# Interface Chemistry of an Antibody Fv against the HicA Toxin

The target is HicA, the toxin half of a bacterial toxin–antitoxin pair, here from Bacteroidota. Its site poses a mixed chemical problem. One helix offers small polar residues (Ser12, Ser16), acids (Glu15, Glu19) and the greasy Leu20. Beside it, strands present Gln24, Phe25, Lys26 and Arg84. A binder must therefore satisfy charge and polarity without giving up contact with the hydrophobic patches.

The binder is an antibody Fv. At the outset its heavy chain lies mainly over the helix and its light chain mainly over the strands. Structures and effects alike are computed, not measured: each effect comes from comparing interface scores given by a structure prediction model. Residues are numbered sequentially along each chain. "The baseline" is the best design so far, and each trial starts from it.

Target sequence: MSTRHLRNISISQFESFLELALCQFKKNEKGHCQYTRADLNRPIVFQNHIDPIPEFIVKNLLRLFPYSKDDYFDILEGTKIVNRKSLKVFELINKKVSD

Starting design: VH: QVQLQQSDAELVKPGASVKISCKASGYEFPPRIRHWVKQKPEQGLEWIGYIVRLNGYPKYNEKFKGKATLTADKSSSTAYMQLNSLTSEDSAVYFCKMGSRFYWGQGTTLTVSS VL: DIVMTQSQKFMSTSLGNRVSVTCKASQNIGNFLAWFQQKPGQSPKTLIYSASYRFSGVPDRFTGSGSGTDFTLTINNVQSEDLAEYFCQQVTSQLPTFGGGTKLEIK

Backbone model:
Amino acid sequence: MSTRHLRNISISQFESFLELALCQFKKNEKGHCQYTRADLNRPIVFQNHIDPIPEFIVKNLLRLFPYSKDDYFDILEGTKIVNRKSLKVFELINKKVSD
Amino acid sequence: QVQLQQSDAELVKPGASVKISCKASGYEFPPRIRHWVKQKPEQGLEWIGYIVRLNGYPKYNEKFKGKATLTADKSSSTAYMQLNSLTSEDSAVYFCKMGSRFYWGQGTTLTVSS
Amino acid sequence: DIVMTQSQKFMSTSLGNRVSVTCKASQNIGNFLAWFQQKPGQSPKTLIYSASYRFSGVPDRFTGSGSGTDFTLTINNVQSEDLAEYFCQQVTSQLPTFGGGTKLEIK
Repeated sequence: MSTRHLRNISISQFESFLELALCQFKKNEKGHCQYTRADLNRPIVFQNHIDPIPEFIVKNLLRLFPYSKDDYFDILEGTKIVNRKSLKVFELINKKVSD
Repeated sequence: QVQLQQSDAELVKPGASVKISCKASGYEFPPRIRHWVKQKPEQGLEWIGYIVRLNGYPKYNEKFKGKATLTADKSSSTAYMQLNSLTSEDSAVYFCKMGSRFYWGQGTTLTVSS
Repeated sequence: DIVMTQSQKFMSTSLGNRVSVTCKASQNIGNFLAWFQQKPGQSPKTLIYSASYRFSGVPDRFTGSGSGTDFTLTINNVQSEDLAEYFCQQVTSQLPTFGGGTKLEIK
């Protein structure tokens, strides 16, 4: 069982995940941030003034990705690495202990 | 207002080590990733690596492995870069930056001189 | 490694002119490219991200274009405050790399 919860996820934390997942910032328009990644069905969109992000919104945003909740935290914590194999192909790799 | 504040300029002798700090402020939960960049006038900008602050996991440009050591303070918004066995080739301006919001620190000038 | 090439190291122009700074990637990077402006004695500032989107507060006279391997930063109606060095950077997951820079001189 995972003890890591999607409650109290800050915008900064979520944007760190988006960077590590190789998403691109697209625009900030009328109180909304938008990111894209070429393999996703639609853009990642959330309000930039509501911090922390509501839990149900985080869950809905994560459904856009082929990642579990545990993958989200593993990517954010550096134990899994997103690697871009091609323009639209993204691989999730387990990180070995460095050195 | 987000700010990245770096430690002051350093003048050091060859063979020494130096530790440059980068503190983030102006937000409640600071970003977890800090990048480091080297700038020399004739060589332009080079990416050194990044540190994931939560677990201290670094990633390095192979060119800088052994030269740079990236660390972070888990209880603060501060990342560090240590440069070892300094030579004149290490004289440069060093920047930290955040990738997700495209903010840069003010830079730290390192001069290695005998 | 992805090599980013800015073939012109120096460019000179006059106020009101249009200039184009070019950047070429050694392999297809899609639109994973940013442009930075660095004025003398200052840290870099972001102008363009995702090849063509202006960062907040950047004047409309700065535009980015291109995808894949060939990218252009166009500065229309050049102003005196545009005296700076301009860098491209690829921002893929592997090893972020920068172009060598293009110094813009204004007569």

## 1. Trial on heavy-chain positions 33 and 57

The replacements are heavy-chain isoleucine 33 to alanine, in CDR-H1, and heavy-chain tyrosine 57 to tryptophan, in CDR-H2. The predicted effect is strongly negative, and the baseline stays. In the baseline, Ile33 packs against the target's Glu19 and Leu20, while Tyr57 packs on Lys95 and hydrogen-bonds to it. The variant's modelled pose is too uncertain to read new contacts from. Alanine probably leaves Leu20 with less hydrophobic cover, but the pair is not separated.

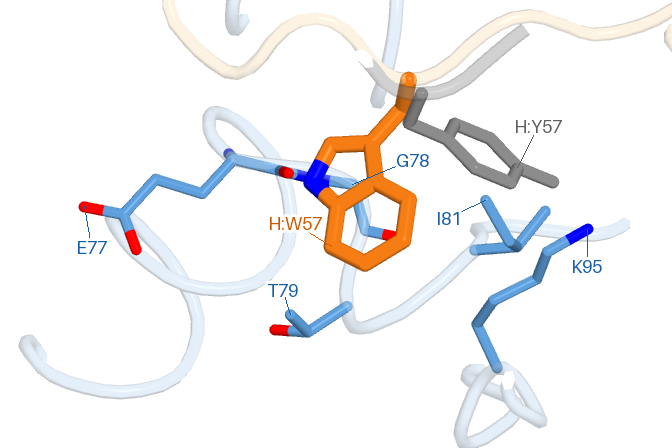
Heavy-chain tyrosine 57 to tryptophan near the target's Glu77 and Lys95, with the old side chain in gray, the new one in orange and target residues in blue, the variant laid onto the earlier design's pose. Only one of the repeated predictions is pictured each time, with dashes for its possible hydrogen bonds; the description keeps to bonds found in a majority of the models.

## 2. Trial on heavy-chain position 101 and light-chain positions 29 and 93

Three replacements come together: heavy-chain arginine 101 to isoleucine (CDR-H3), light-chain isoleucine 29 to proline (CDR-L1) and light-chain serine 93 to tyrosine (CDR-L3). The variant ranks worse in the predictions and is not carried forward. Before the change, Arg101 forms a salt bridge with the target's Glu15, Ser93 packs on Leu22, and Ile29 only grazes Arg84. Again, no reliable pose shows what replaces these contacts. Isoleucine cannot pair with an acid, which may contribute, though any of the three could be responsible.

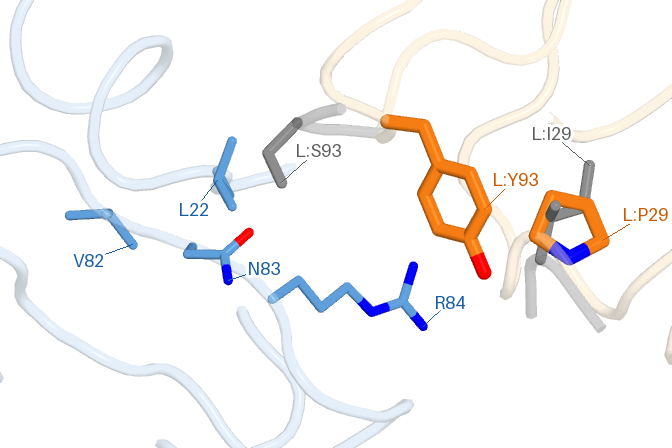
Light-chain serine 93 to tyrosine and isoleucine 29 to proline near the target's Leu22 and Arg84, the variant laid onto the earlier design's pose.

## 3. Trial on light-chain position 32

Here a single replacement is made, light-chain phenylalanine 32 to tyrosine, in CDR-L1. It is predicted to bind more tightly and becomes the baseline. Phe32 packs on the target's Gln24 and Arg84. Tyr32 keeps both contacts, adds packing on Leu22, and its side chain hydrogen-bonds to the backbone of Leu22. The likely reason is that tyrosine retains the aromatic ring while adding a polar hydroxyl. Because nothing else changes, the predicted gain belongs to this replacement.

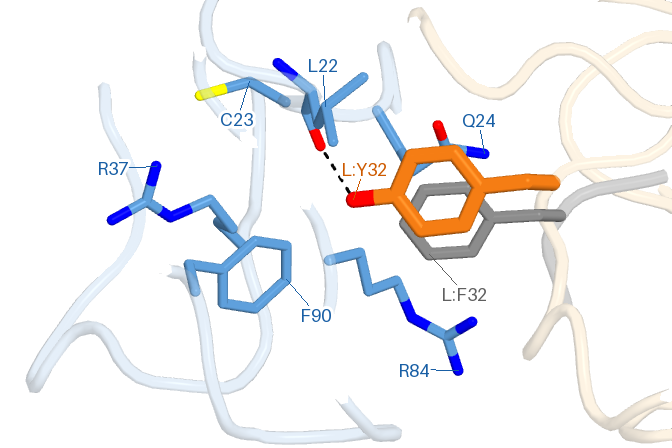
Light-chain phenylalanine 32 to tyrosine beside the target's Leu22, Gln24 and Arg84.

## 4. Trial on heavy-chain position 29 and light-chain position 93

Heavy-chain phenylalanine 29 becomes serine, in CDR-H1, and light-chain serine 93 becomes threonine, in CDR-L3. This pair ranks better in the predictions and is carried forward. Phe29 has no lasting contact with the target, whereas Ser29 hydrogen-bonds through its side chain to Ser10 and Ser12 and through its backbone to Ser12. At position 93, a side-chain bond to the backbone of Val82 gives way to a light touch on Leu22. A small polar residue plausibly suits this serine-rich stretch better than an idle aromatic, but the credit remains shared.

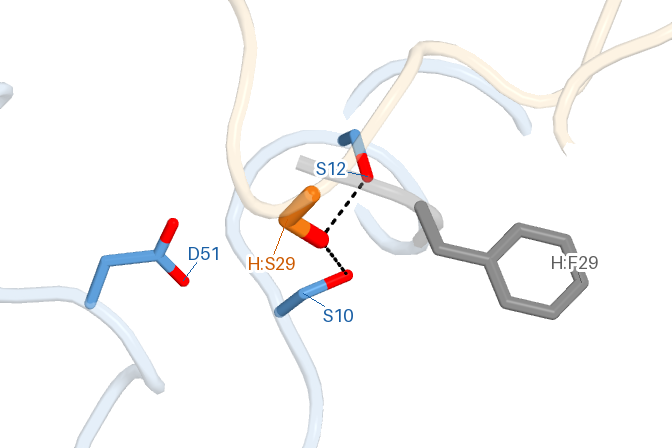
Heavy-chain phenylalanine 29 to serine near the target's Ser10 and Ser12.

## 5. Trial on heavy-chain positions 30 and 52

The replacements are heavy-chain proline 30 to threonine (CDR-H1) and heavy-chain valine 52 to glutamate (CDR-H2). The predicted effect is negligible, so the baseline stands. Pro30 gives up a backbone hydrogen bond to the target's Ser12, and Thr30 merely brushes that residue. Val52 makes slight contact with Leu20 and Leu76; Glu52 makes equally slight contact with Ser16 and Leu76. Neither position seems to carry much of the predicted binding in this pairing, perhaps because both contacts at position 52 are so light.

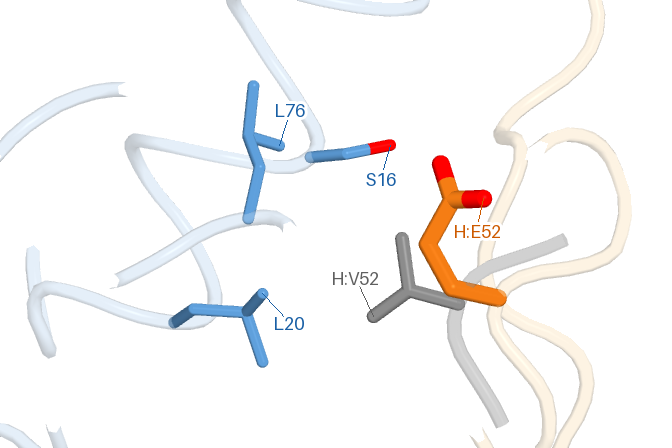
Heavy-chain valine 52 to glutamate near the target's Ser16, Leu20 and Leu76.

## 6. Trial on heavy-chain position 102 and light-chain position 92

Heavy-chain phenylalanine 102 to isoleucine, in CDR-H3, is combined with light-chain threonine 92 to lysine, in CDR-L3. The variant is predicted to bind more weakly, and the baseline is kept. Position 102 has no lasting target contact before or after. Lys92 preserves the backbone hydrogen bond to the target's Arg84 and the packing there, and also reaches Leu87. More contact does not help here, possibly because lysine brings a positive charge up to an arginine.

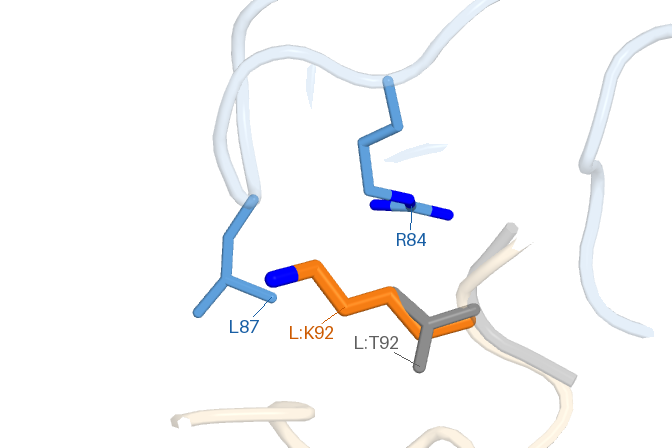
Light-chain threonine 92 to lysine beside the target's Arg84 and Leu87.

## 7. Trial on heavy-chain position 52 and light-chain position 30

This trial joins heavy-chain valine 52 to aspartate, in CDR-H2, with light-chain glycine 30 to leucine, in CDR-L1. It ranks far worse in the predictions, leaving the baseline unchanged. Asp52 grazes the target's Leu20 and Leu76 just as Val52 does. Leu30 turns Gly30's faint touch on Leu87 into real packing. Meanwhile Ile33 loses its packing on Ser16, and Ser29 loses its backbone bond to Ser12. These shifts do not explain so large a predicted loss, and neither replacement can be singled out.

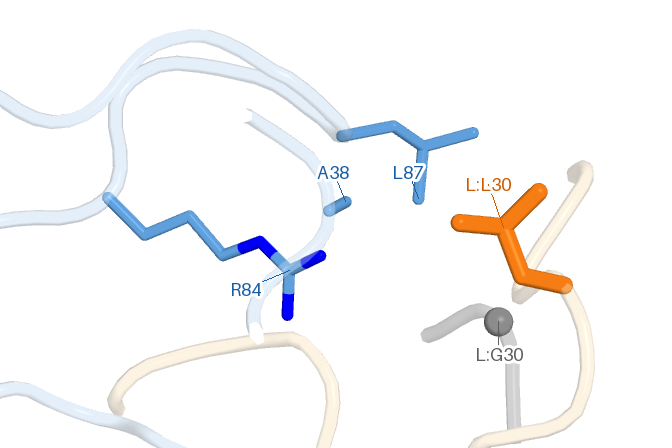
Light-chain glycine 30 to leucine near the target's Arg84 and Leu87.

## 8. Trial on heavy-chain positions 56 and 100

Heavy-chain glycine 56 to aspartate (CDR-H2) and heavy-chain serine 100 to alanine (CDR-H3) are made together. Predicted binding is essentially unchanged, and neither replacement is retained. Gly56's faint contact with the target's Glu77 disappears, as does the backbone hydrogen bond from Ser100 to Glu19. Tyr57 gains packing on Gly78. The lost contacts may simply be worth little, or the new packing may make up for them.

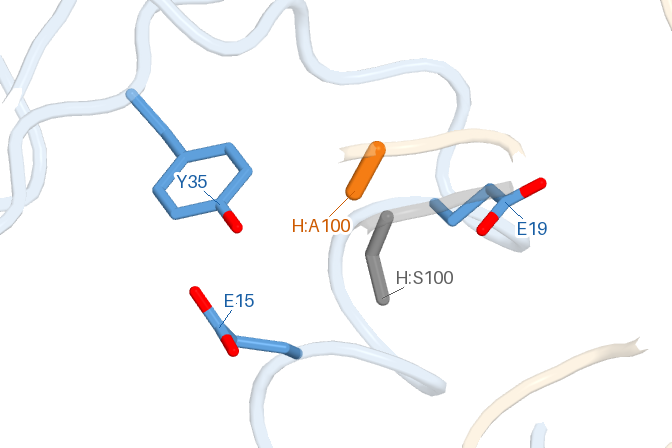
Heavy-chain serine 100 to alanine in the region of the target's Glu15, Glu19 and Tyr35.

## 9. Trial on heavy-chain position 100 and light-chain positions 29 and 53

Heavy-chain serine 100 to alanine (CDR-H3) returns, now with light-chain isoleucine 29 to leucine (CDR-L1) and light-chain tyrosine 53 to tryptophan (CDR-L2). The variant ranks level with the baseline, which stays in place. Ala100 only brushes the target's Glu19, Leu29 remains a marginal contact, and Trp53 packs on Lys26 more fully than Tyr53 does. Backbone hydrogen bonds from Ser29, Asn31 and Thr92 are lost elsewhere. The larger aromatic surface of tryptophan may offset some of that loss.

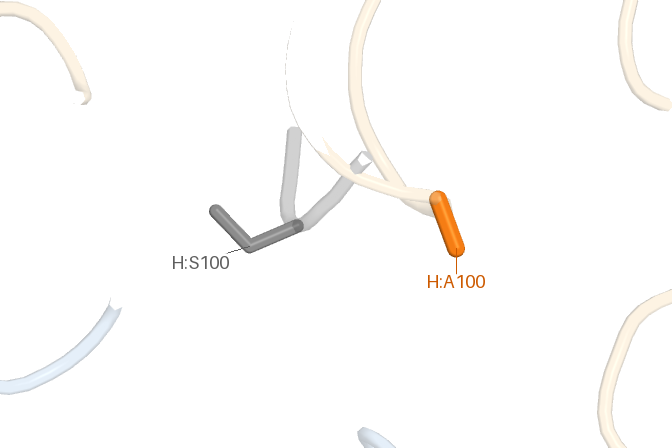
Heavy-chain serine 100 to alanine, the old binder laid onto the new pose, with no target residue close enough to be drawn.

## 10. Trial on heavy-chain position 31 and light-chain position 92

Heavy-chain proline 31 becomes serine, in CDR-H1, and light-chain threonine 92 becomes alanine, in CDR-L3. The predicted effect is positive, and this design is the new baseline. Ser31 lightly touches the target's Ser12, as Pro31 does, and now Ser16 too. Ala92 keeps both the packing on Arg84 and the hydrogen bond to it. That bond comes from the binder's backbone, so it plausibly survives the loss of threonine's hydroxyl. Light-chain Tyr32 also regains its bond to the backbone of Leu22. Which replacement matters more is unresolved.

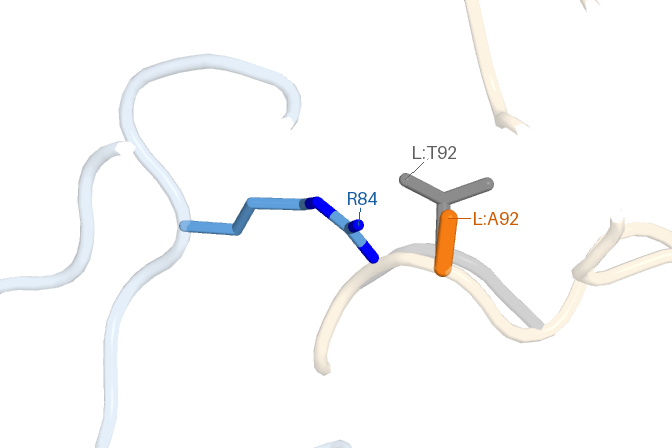
Light-chain threonine 92 to alanine beside the target's Arg84.

## 11. Trial on heavy-chain positions 27 and 99 and light-chain position 94

The replacements are heavy-chain tyrosine 27 to phenylalanine (CDR-H1), heavy-chain glycine 99 to threonine (CDR-H3) and light-chain glutamine 94 to serine (CDR-L3). Together they rank worse in the predictions, and the baseline holds. Tyr27 loses a slight touch on the target's Asp51, while Thr99 gains a hydrogen bond to Glu19. Gln94 hydrogen-bonds through its side chain to the backbones of Leu20 and Val82 and packs on Leu22 and Ile81; Ser94 only grazes Ile81. Serine's shorter side chain is a plausible cause, though not an isolated one.

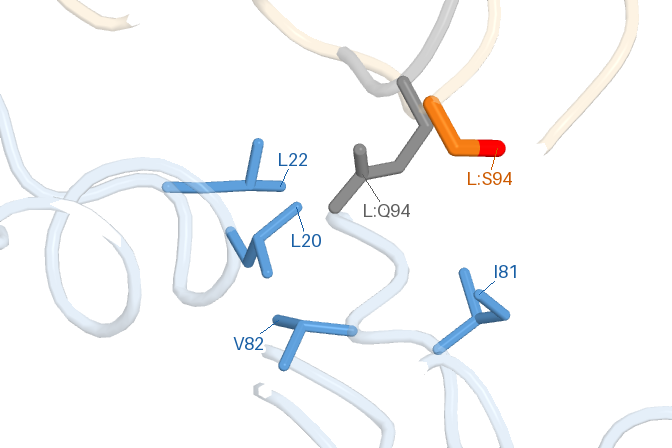
Light-chain glutamine 94 to serine near the target's Leu20, Leu22, Ile81 and Val82.

## 12. Trial on heavy-chain positions 32, 54 and 55

Three heavy-chain replacements are combined: arginine 32 to serine in CDR-H1, with leucine 54 to aspartate and asparagine 55 to threonine in CDR-H2. The variant is predicted to bind more tightly and replaces the baseline. Arg32 packs on the target's Ser12; Ser32 instead forms backbone hydrogen bonds to Ser12 and Ser16 and a side-chain bond to Ser16. Asp54 packs on Gln13, which Leu54 hardly touches. Thr55 keeps the packing on Glu77, adds Leu76 and hydrogen-bonds to the backbone of Leu76. Small or polar side chains seem to match this polar surface, but the three shares are unknown.

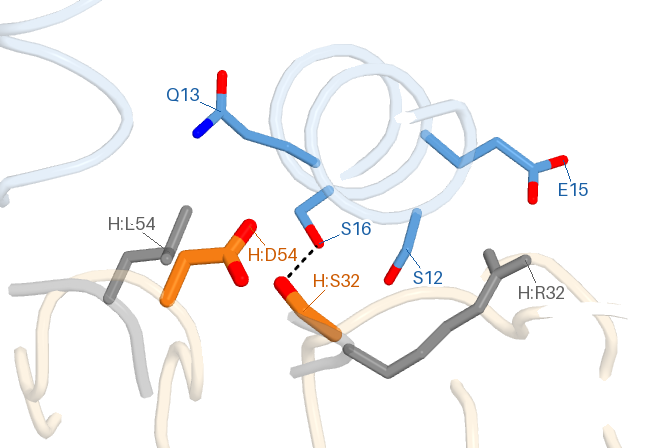
Heavy-chain arginine 32 to serine and leucine 54 to aspartate near the target's Ser12, Gln13 and Ser16.

## 13. Trial on heavy-chain position 57 and light-chain position 28

Heavy-chain tyrosine 57 to glutamate, in CDR-H2, accompanies light-chain asparagine 28 to glycine, in CDR-L1. Predicted binding stays about level, and the baseline is not replaced. Tyr57 packs on the target's Glu77 and Gly78 and hydrogen-bonds to Lys95, whereas Glu57 barely meets Glu77, a residue of like charge. Position 28 grazes Arg84 in both designs. The contacts alone would suggest a loss, so they do not explain this result.

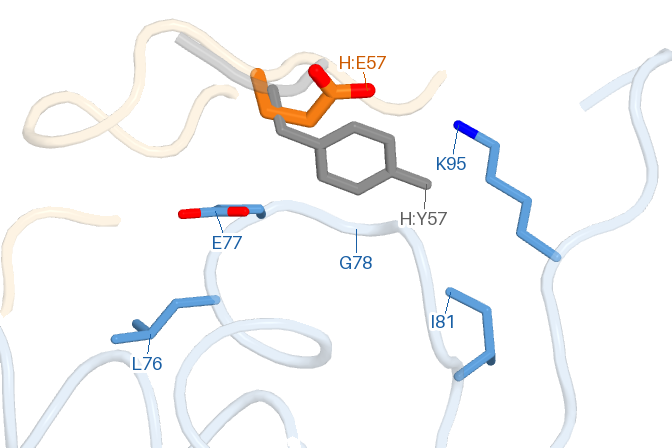
Heavy-chain tyrosine 57 to glutamate near the target's Glu77, Gly78 and Lys95.

## 14. Trial on heavy-chain positions 30 and 101

Heavy-chain proline 30 to threonine (CDR-H1) is paired with heavy-chain arginine 101 to serine (CDR-H3). The variant ranks about the same as the baseline, which remains. Thr30 keeps the backbone hydrogen bond to the target's Ser12. Arg101 has a salt bridge with Glu15, packing on Phe25 and a hydrogen bond to Tyr35, and Ser101 has no lasting contact at all. Perhaps the arginine's contacts only repay the cost of burying its charge.

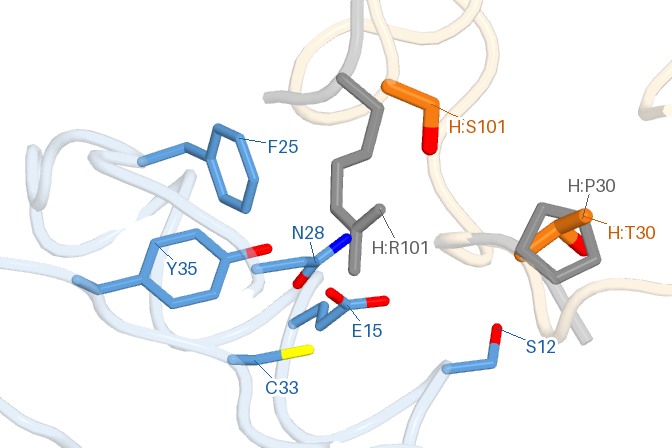
Heavy-chain arginine 101 to serine and proline 30 to threonine near the target's Ser12, Glu15, Phe25 and Tyr35.

## 15. Trial on heavy-chain position 100 and light-chain position 50

Heavy-chain serine 100 to tryptophan, in CDR-H3, is made with light-chain serine 50 to tyrosine, in CDR-L2. The predicted effect is negative, and the baseline is kept. Trp100 retains the backbone hydrogen bond and packing on the target's Glu19. Tyr50 packs on Gln24, where Ser50 hydrogen-bonds to it. Elsewhere, Asp54 loses Gln13 and light-chain Tyr32 loses Phe90. Two much bulkier side chains may disturb their neighbors, although the trial does not show which matters.

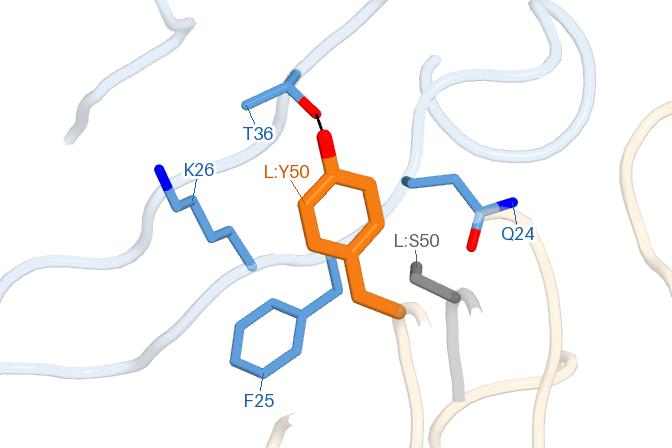
Light-chain serine 50 to tyrosine near the target's Gln24, Phe25 and Lys26.

## The best design

The best design is the one adopted in trial 12. It is predicted to bind far more tightly than the starting design, and its modelled interface is confident.

Final design: VH: QVQLQQSDAELVKPGASVKISCKASGYESPSSIRHWVKQKPEQGLEWIGYIVRDTGYPKYNEKFKGKATLTADKSSSTAYMQLNSLTSEDSAVYFCKMGSRFYWGQGTTLTVSS VL: DIVMTQSQKFMSTSLGNRVSVTCKASQNIGNYLAWFQQKPGQSPKTLIYSASYRFSGVPDRFTGSGSGTDFTLTINNVQSEDLAEYFCQQVATQLPTFGGGTKLEIK

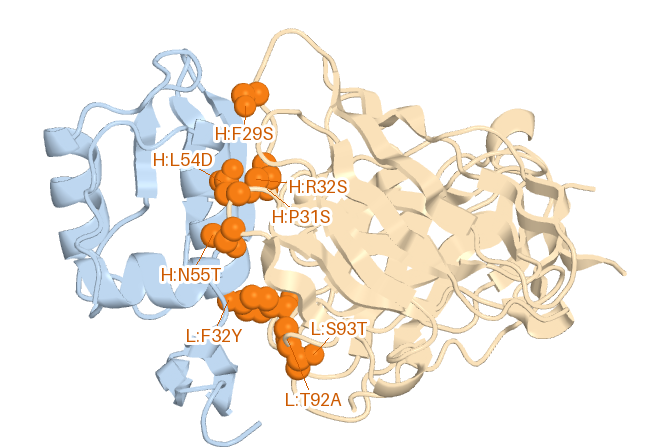
The whole final complex, with the target in pale blue, the binder in pale orange and the side chains that differ from the start as orange spheres.

## What this target wants from a binder

On the light chain, the predictions favor tyrosine at position 32, an aromatic with a hydroxyl set among Leu22, Gln24 and Arg84; this is the one effect isolated by a single replacement. They also favor keeping glutamine at 94, whose side chain reaches the backbones of Leu20 and Val82, and a small, neutral residue at 92, since lysine there appears in a weaker variant and alanine in a stronger one.

On the heavy chain, small or polar residues at positions 29, 31, 32, 54 and 55 accompany predicted gains along the target's Ser12–Ser16 stretch and near Leu76, though always in combination. Isoleucine 33 is worth keeping as hydrophobic cover for Leu20, with the caution that its loss was tested only alongside a change at 57.

Some prominent contacts look replaceable. Serine at 101 and glutamate at 57 each leave predicted binding about level, as does alanine at 100. What the predictions advise against, more tentatively, is added bulk at heavy-chain 100 and light-chain 30 and 50, and extra positive charge beside Arg84. A new contact is not by itself a predicted gain.